Reading the interface of a minibinder against a DUF427 protein

The surface this binder covers is a patchwork of strands, loops and a short helix, with hydrophobic side chains lying among polar and charged ones. It belongs to a DUF427 domain-containing protein from Rhodobacterales, and the binder is a helical minibinder of 93 residues.

Target sequence: MGTEPEIVIEPAPGNWSIRAQGAVIGDTSRALLLRENGYEPVLYVPRDDLQMVFFDASDKTTHCPHKGDATYYHLVGKNRRDENVAWSYEAPIDAMTKIAGHLAFHKGAVTIDLVS

Starting binder sequence: MKEKLDLEEYEDEDKLVKALIEEIEELISENEEAILGDSPENLFKNKEVVKFMKELQKRAKELGLSKEDAAFVIMIAQKLIEIIIKKYKKKNQ

The two are predicted to dock like this:
Amino acid sequence: MGTEPEIVIEPAPGNWSIRAQGAVIGDTSRALLLRENGYEPVLYVPRDDLQMVFFDASDKTTHCPHKGDATYYHLVGKNRRDENVAWSYEAPIDAMTKIAGHLAFHKGAVTIDLVS
Amino acid sequence: MKEKLDLEEYEDEDKLVKALIEEIEELISENEEAILGDSPENLFKNKEVVKFMKELQKRAKELGLSKEDAAFVIMIAQKLIEIIIKKYKKKNQ
């Protein structure tokens, strides 16, 4: 019973700092943690808690049957563009509505720290 | 509202830094207790700092800066705020 993959979304308690390329990319007390069996947990950060000036919209999209269609973002700096390092589900499937309007990041693209 | 930084100032790093220092020192002097009373880890969640950073982003967009140039301006402003806050707190020890 219960051997199938299951996705659980729950609040990630505390204050989280997101940094990259020498800059503060975001600060949030409203992060969500997505746990999917067989995968590392993923932190989802509300768009409103991010400095969107550092993100440029990508043409890349992917589809996950369990979440919906993901759109991607590049992380930009003065002379750098880290391509497709962030994604968001803007219209997820009904089961995943909690992560709508949140961004997640490839491991190593940003530094994410729990700071209190 | 304050006068906009012109495009020449954005394209000359030294002029950009000087202009931002002036604006940031004014921000702090007008909001001294609110800003200096906050802990360092809350600096970029501080209401007055957030308002300043949003206005700066808006001005960069209105000037037609590229995404990369706007990101650079915001990064410089963040570093300057940290530096200037530290100087004020060191003076008050």

All structures and outcomes here are computed predictions, not measurements.

At the start, binder helix 4 lies against target V24 and D27, and helix 5 meets target Q51 and V53. Helix 6 reaches from target K78 and R81 across V53 and F54 to A23 and V24. Each design makes swaps in the parent, the best binder so far, and they carry forward only if it outperforms that parent.

Problem: Is the A70->W/F72->Q design predicted to bind better or worse than the starting binder?

Solution: Far worse, with no reliable placement on the target. In the parent, helix 6 residue A70 grazes target V53 and F72 rests on target K78. Tryptophan may be too large, or the aromatic ring at 72 may be missed, but the two effects cannot be separated.

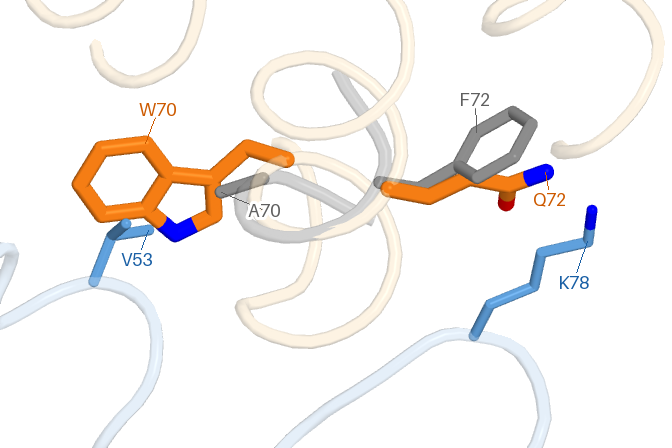
A70->W/F72->Q near target V53 and K78, with old side chains gray, new ones orange and target residues blue. The close-ups each come from a single predicted structure, whose polar contacts are dashed; only those that persist from model to model count as bonds in the text.

Problem: With K45->R/I74->V in the binder, is the modelled complex more or less stable?

Solution: More stable, and this becomes the parent. On helix 4, K45 only leans on target D27, whereas arginine forms a salt bridge with it and also reaches target N15. On helix 6, the smaller V74 keeps isoleucine's contacts with target V53 and F54, though binder A71 loses target V76. Pairing arginine's broad charged tip with the aspartate is the likely gain, but neither swap is tested alone.

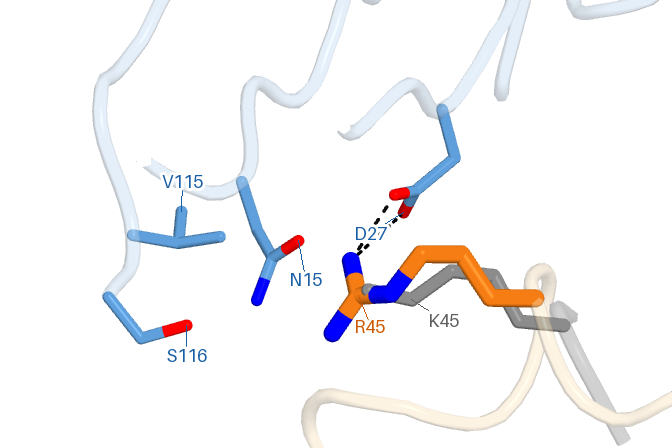
K45->R with target N15, D27, V115 and S116.

Problem: If the binder carries F44->Y/M75->L, does its predicted binding get stronger?

Solution: Yes, it does, and both swaps pass into the new parent. On helix 4, Y44 keeps phenylalanine's contact with target V24 and adds D27; a ring with a polar tip plausibly suits this mixed spot. On helix 6, L75 covers target A23, where methionine also meets G22. Binder Q57 gains a hydrogen bond to the target V53 backbone, while binder E82 loses a salt bridge to target R19. Either swap could be responsible.

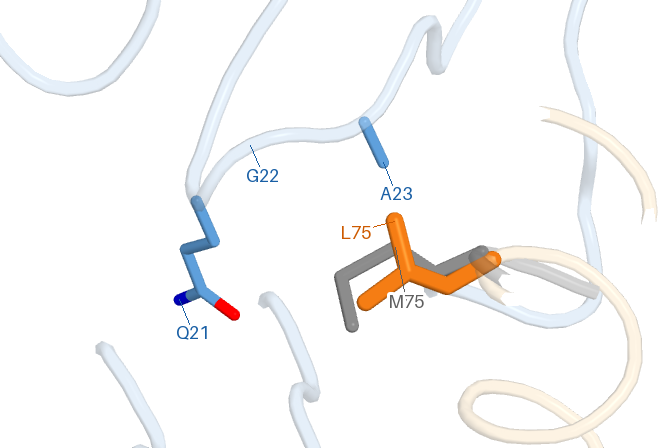
M75->L beside target Q21, G22 and A23.

Problem: Does M53->L/Q57->F improve computed binding?

Solution: No, it is a large regression. On helix 5, binder residue 53 only brushes target Q51 either way. F57 still lies against target V53 but cannot make glutamine's hydrogen bonds to target Q51 and the V53 backbone, a probable cost. Binder R45 also loses its salt bridge, and binder K67 its bond to the target M52 backbone.

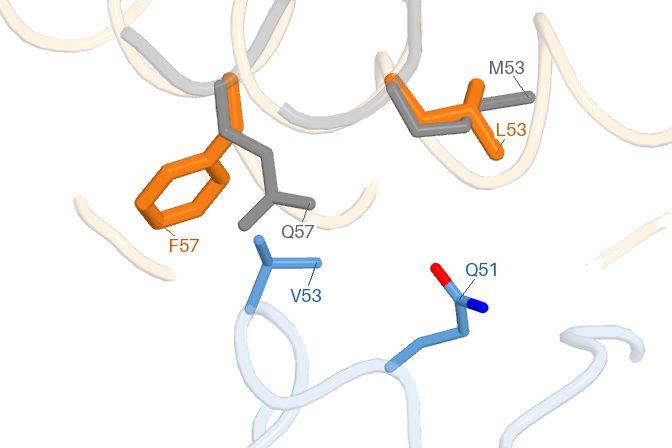
M53->L/Q57->F near target Q51 and V53, with the parent laid onto the new pose.

Problem: Suppose you might order E68->G/K89->R. Should you expect better or worse binding than the parent's?

Solution: Neither; it is about the same, so the parent stays. On helix 6, glycine gives up E68's salt bridge to target R81 and its contact with target V76. Binder residue 89 has no lasting contact in either form. A new salt bridge from binder D69 to target K78 may compensate, or E68 may simply contribute little.

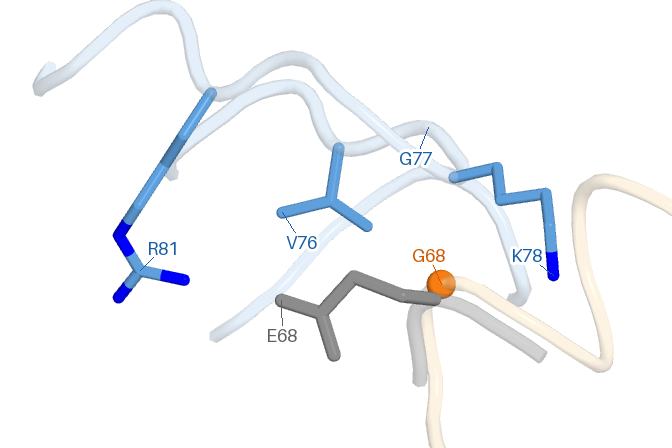
E68->G with target V76, G77, K78 and R81.

Problem: Does E48->Y/E68->G make the predicted complex more or less stable?

Solution: It is about equally stable. Binder residue 48, on helix 5, holds no steady contact before or after. G68 again lacks the bridge to target R81, this time with no replacement, which suggests the bridge is dispensable.

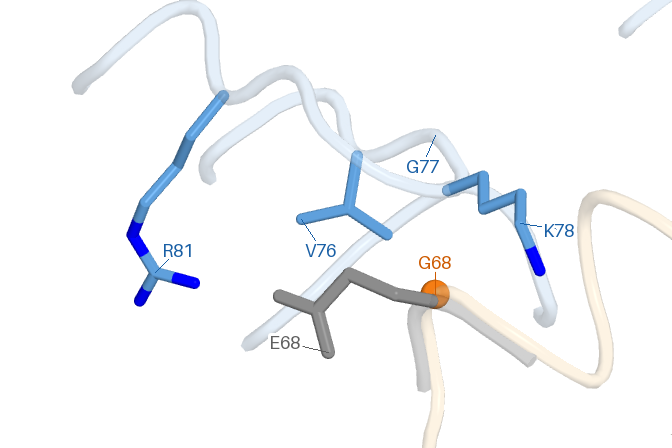
E68->G beside target V76 through K78 and R81.

Problem: Would K4->Y/E68->G strengthen modelled binding?

Solution: No, it stays about the same. Binder loop residue 4 does not engage the target as lysine or tyrosine, and G68 merely skims target G77 and K78. Salt bridges often barely repay the cost of taking water from their charges, which may be true of E68's.

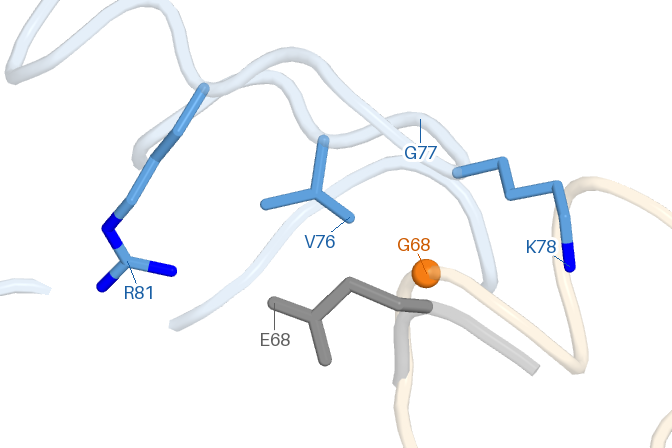
E68->G facing target G77 and K78, with V76 and R81.

Problem: Is Q57->I/F72->Y a predicted improvement?

Solution: No, it is a steep step back. Isoleucine keeps the packing against target V53 but forfeits Q57's hydrogen bonds, and binder E68 slips off target V76. Y72 rests on target K78 just as phenylalanine does, so suspicion falls mainly on position 57.

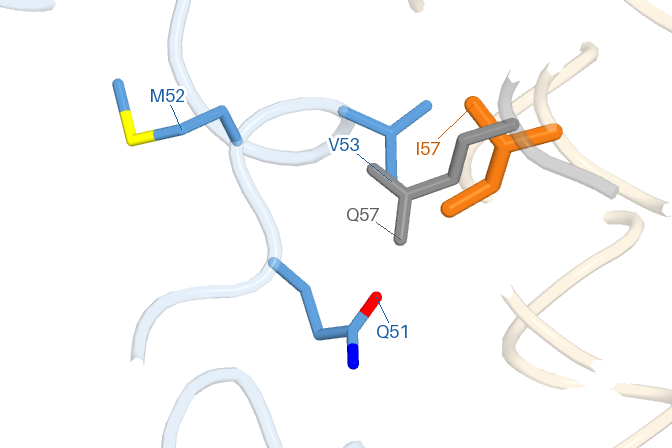
Q57->I with target Q51, M52 and V53.

Problem: Is R45->T/F72->W expected to bind better or worse than the parent?

Solution: Much worse. The short, neutral T45 still touches target D27 but loses the salt bridge and the reach to target N15. W72 stays on target K78, while binder Q57 loses its bond to the target V53 backbone. This fits a need for arginine's length and charge, although tryptophan's bulk may also hurt.

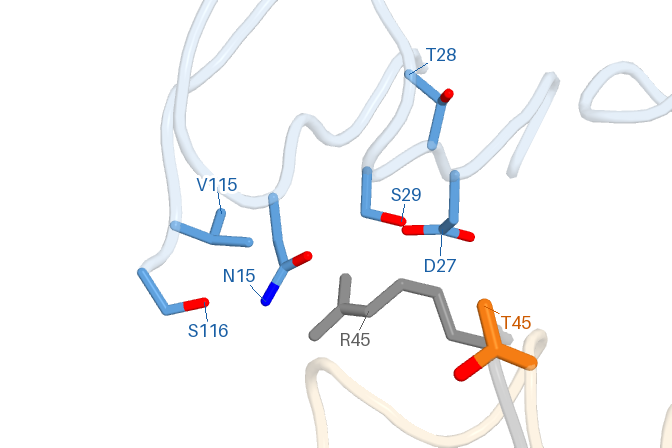
R45->T among target N15, D27, T28 and S29.

Problem: If K67->M/A70->Y goes in, is the computed complex more or less stable?

Solution: Far less stable, and no trustworthy pose emerges. On the parent's helix 6, K67 hydrogen-bonds to the backbone of target M52 and F55, which methionine's side chain cannot do. Tyrosine may also crowd target V53, as both large rings tried in place of A70 accompany an uncertain pose.

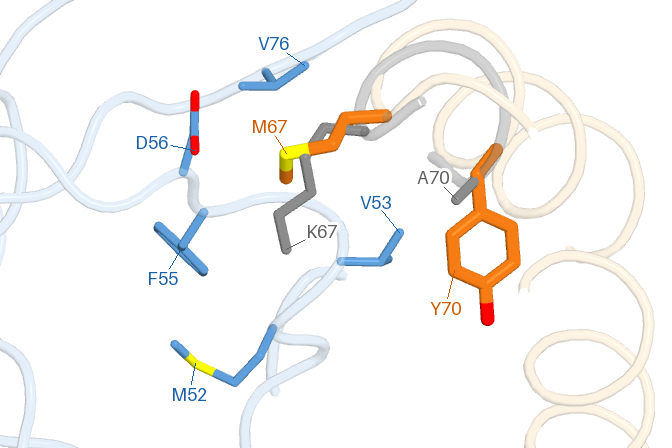
K67->M/A70->Y with target M52, V53, F55, D56 and V76.

Problem: With Y44->R/A71->V, does predicted binding get stronger?

Solution: No, it weakens sharply. R44 abandons tyrosine's packing against target V24 and only grazes S17 and D27. On helix 6, A71 touches target F54, while valine also meets V53 and G77. Binder K67 trades its bond to target M52 for new links to V53 and D56, and binder E68 loses its contacts. The missing ring, crowding by valine, or both could explain the drop.

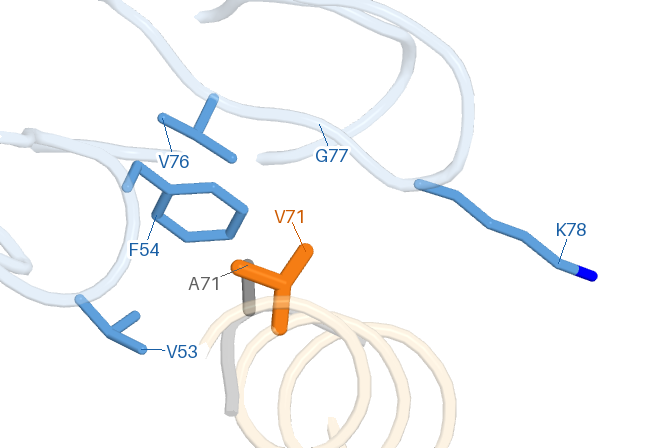
A71->V amid target V53, F54, V76, G77 and K78.

Problem: Does M53->L/Q57->K represent a gain in modelled binding?

Solution: No, a large loss, with a pose too uncertain for new contacts to be read. The parent's M53 hardly meets target Q51, so replacing Q57 seems the likelier cause. Lysine is polar, but its side chain only donates hydrogen bonds, whereas glutamine's amide also accepts them.

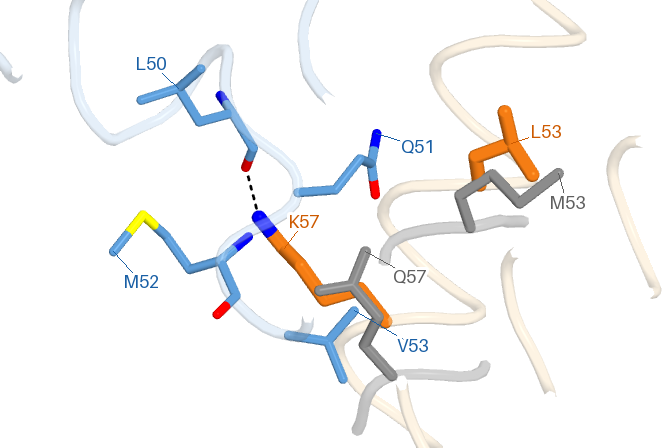
M53->L/Q57->K beside target L50 through V53.

Problem: Before ordering E41->N/Q78->V, would you expect it to bind better or worse?

Solution: Worse; predicted binding drops a long way. On helix 6, Q78 lies against target V24 and hydrogen-bonds to its backbone, while valine offers only packing against target A23. On helix 4, N41 loses E41's faint contact with target D27 and V115. Binder Q57 also loses its backbone bond, so missing hydrogen bonds are the probable cost.

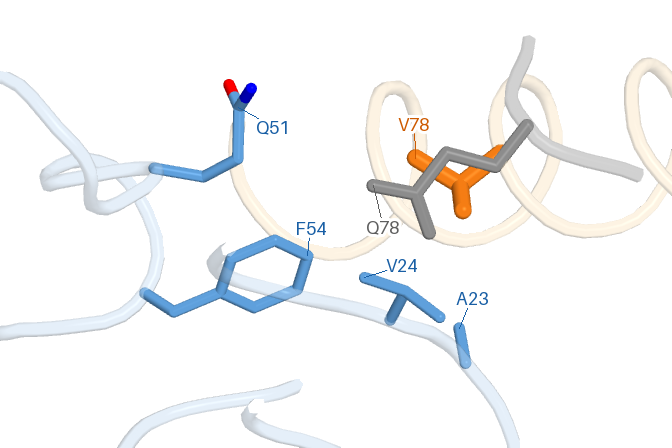
Q78->V with target A23, V24, Q51 and F54.

Problem: Is the modelled complex more or less stable with K15->E/Y44->L?

Solution: Less stable. Binder residue 15, on helix 2, has no steady contact either way. L44 keeps tyrosine's target partners, V24 and D27, and even adds G26 and Q51, so the contacts do not explain the decline.

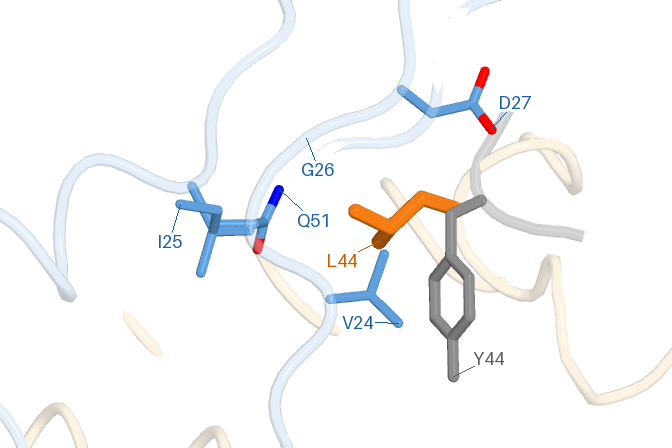
Y44->L along target V24 through D27 and Q51.

Problem: If the binder carries Q57->V/E68->M, is binding expected to strengthen?

Solution: No, it weakens instead. V57 retains contact with target V53 without glutamine's hydrogen bonds. M68 exchanges the bridge to target R81 for packing against K78 and N79. Since glycine is tolerated at 68, position 57 is the more plausible cause.

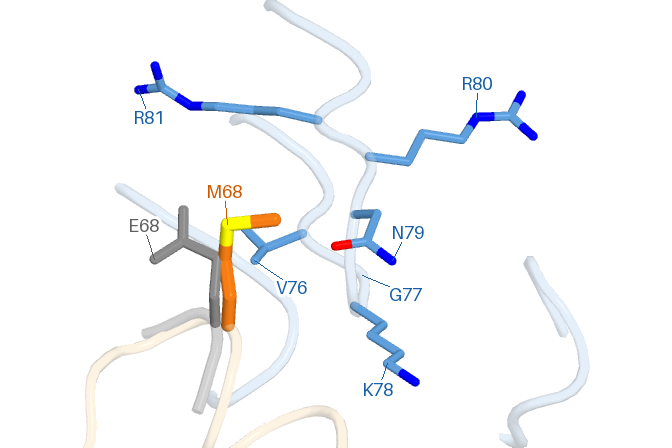
E68->M beside target V76 through R81.

Problem: Does Y44->S/Q78->I improve predicted binding?

Solution: No, it is a major regression. S44 hydrogen-bonds to target D27 but gives up the ring's packing. I78 meets target A23 and F54 in place of glutamine's bond to the V24 backbone. Binder L75 shifts off target A23, and binder Q57 loses its backbone bond. Both swapped residues leave target V24, and the new contacts apparently cannot make up for that.

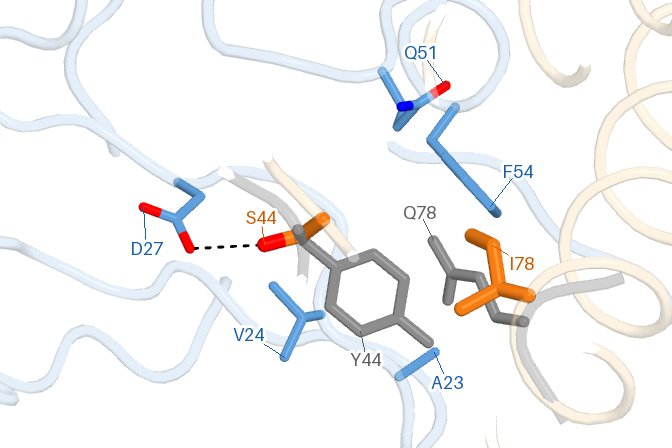
Y44->S/Q78->I with target A23, V24, D27, Q51 and F54.

Problem: Is Q57->F/F72->D computed to bind better or worse than the parent?

Solution: Far worse, with no dependable bound structure. Phenylalanine cannot reproduce Q57's hydrogen bonds to target Q51 and V53, and aspartate removes the ring resting on target K78. Both may matter, and any attraction between aspartate and that lysine is evidently not enough.

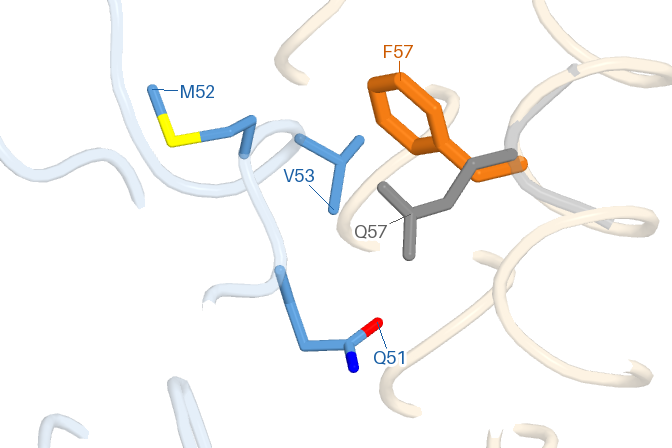
Q57->F near target Q51, M52 and V53, with the design laid onto the parent's pose.

The best design overall carries F44->Y/K45->R/I74->V/M75->L. It is predicted to bind far better than the start, with a confidently modelled interface.

Final binder sequence: MKEKLDLEEYEDEDKLVKALIEEIEELISENEEAILGDSPENLYRNKEVVKFMKELQKRAKELGLSKEDAAFVVLIAQKLIEIIIKKYKKKNQ

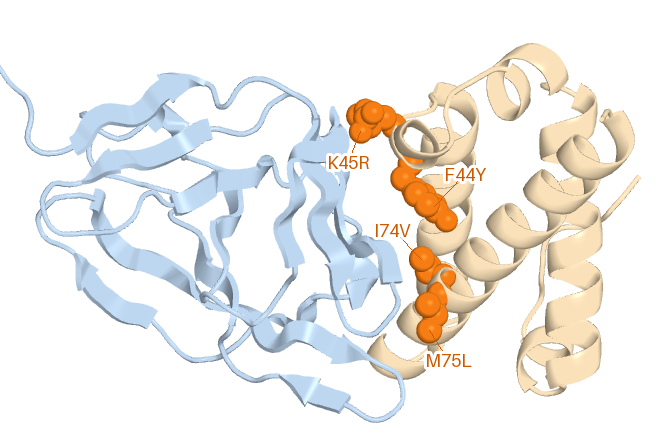
The whole final complex, with the target pale blue, the binder pale orange and side chains that differ from the start as orange spheres.

The predictions favor a hydrophobic center held by polar anchors, though the swaps come in pairs and individual roles remain inferences. In the center, compact binder residues A71, V74 and L75 cover target V53, F54 and A23. Nearby, binder Y44 sets a ring against target V24 and D27, and binder F72 rests on target K78. The anchors are arginine at 45 for target D27, glutamine at 57 for target Q51 and the V53 backbone, lysine at 67 for the target M52 and F55 backbone, and glutamine at 78 for the target V24 backbone. Binder K79 adds a bond to the target G22 backbone, while E68 appears optional.

The predictions disfavor replacing either glutamine or K67, shortening R45, removing the ring at 44, and adding bulk at 70 or 71. No design that alters F72 fares well either. On this surface, added hydrophobic packing seems a poor trade for a hydrogen bond to the target's backbone.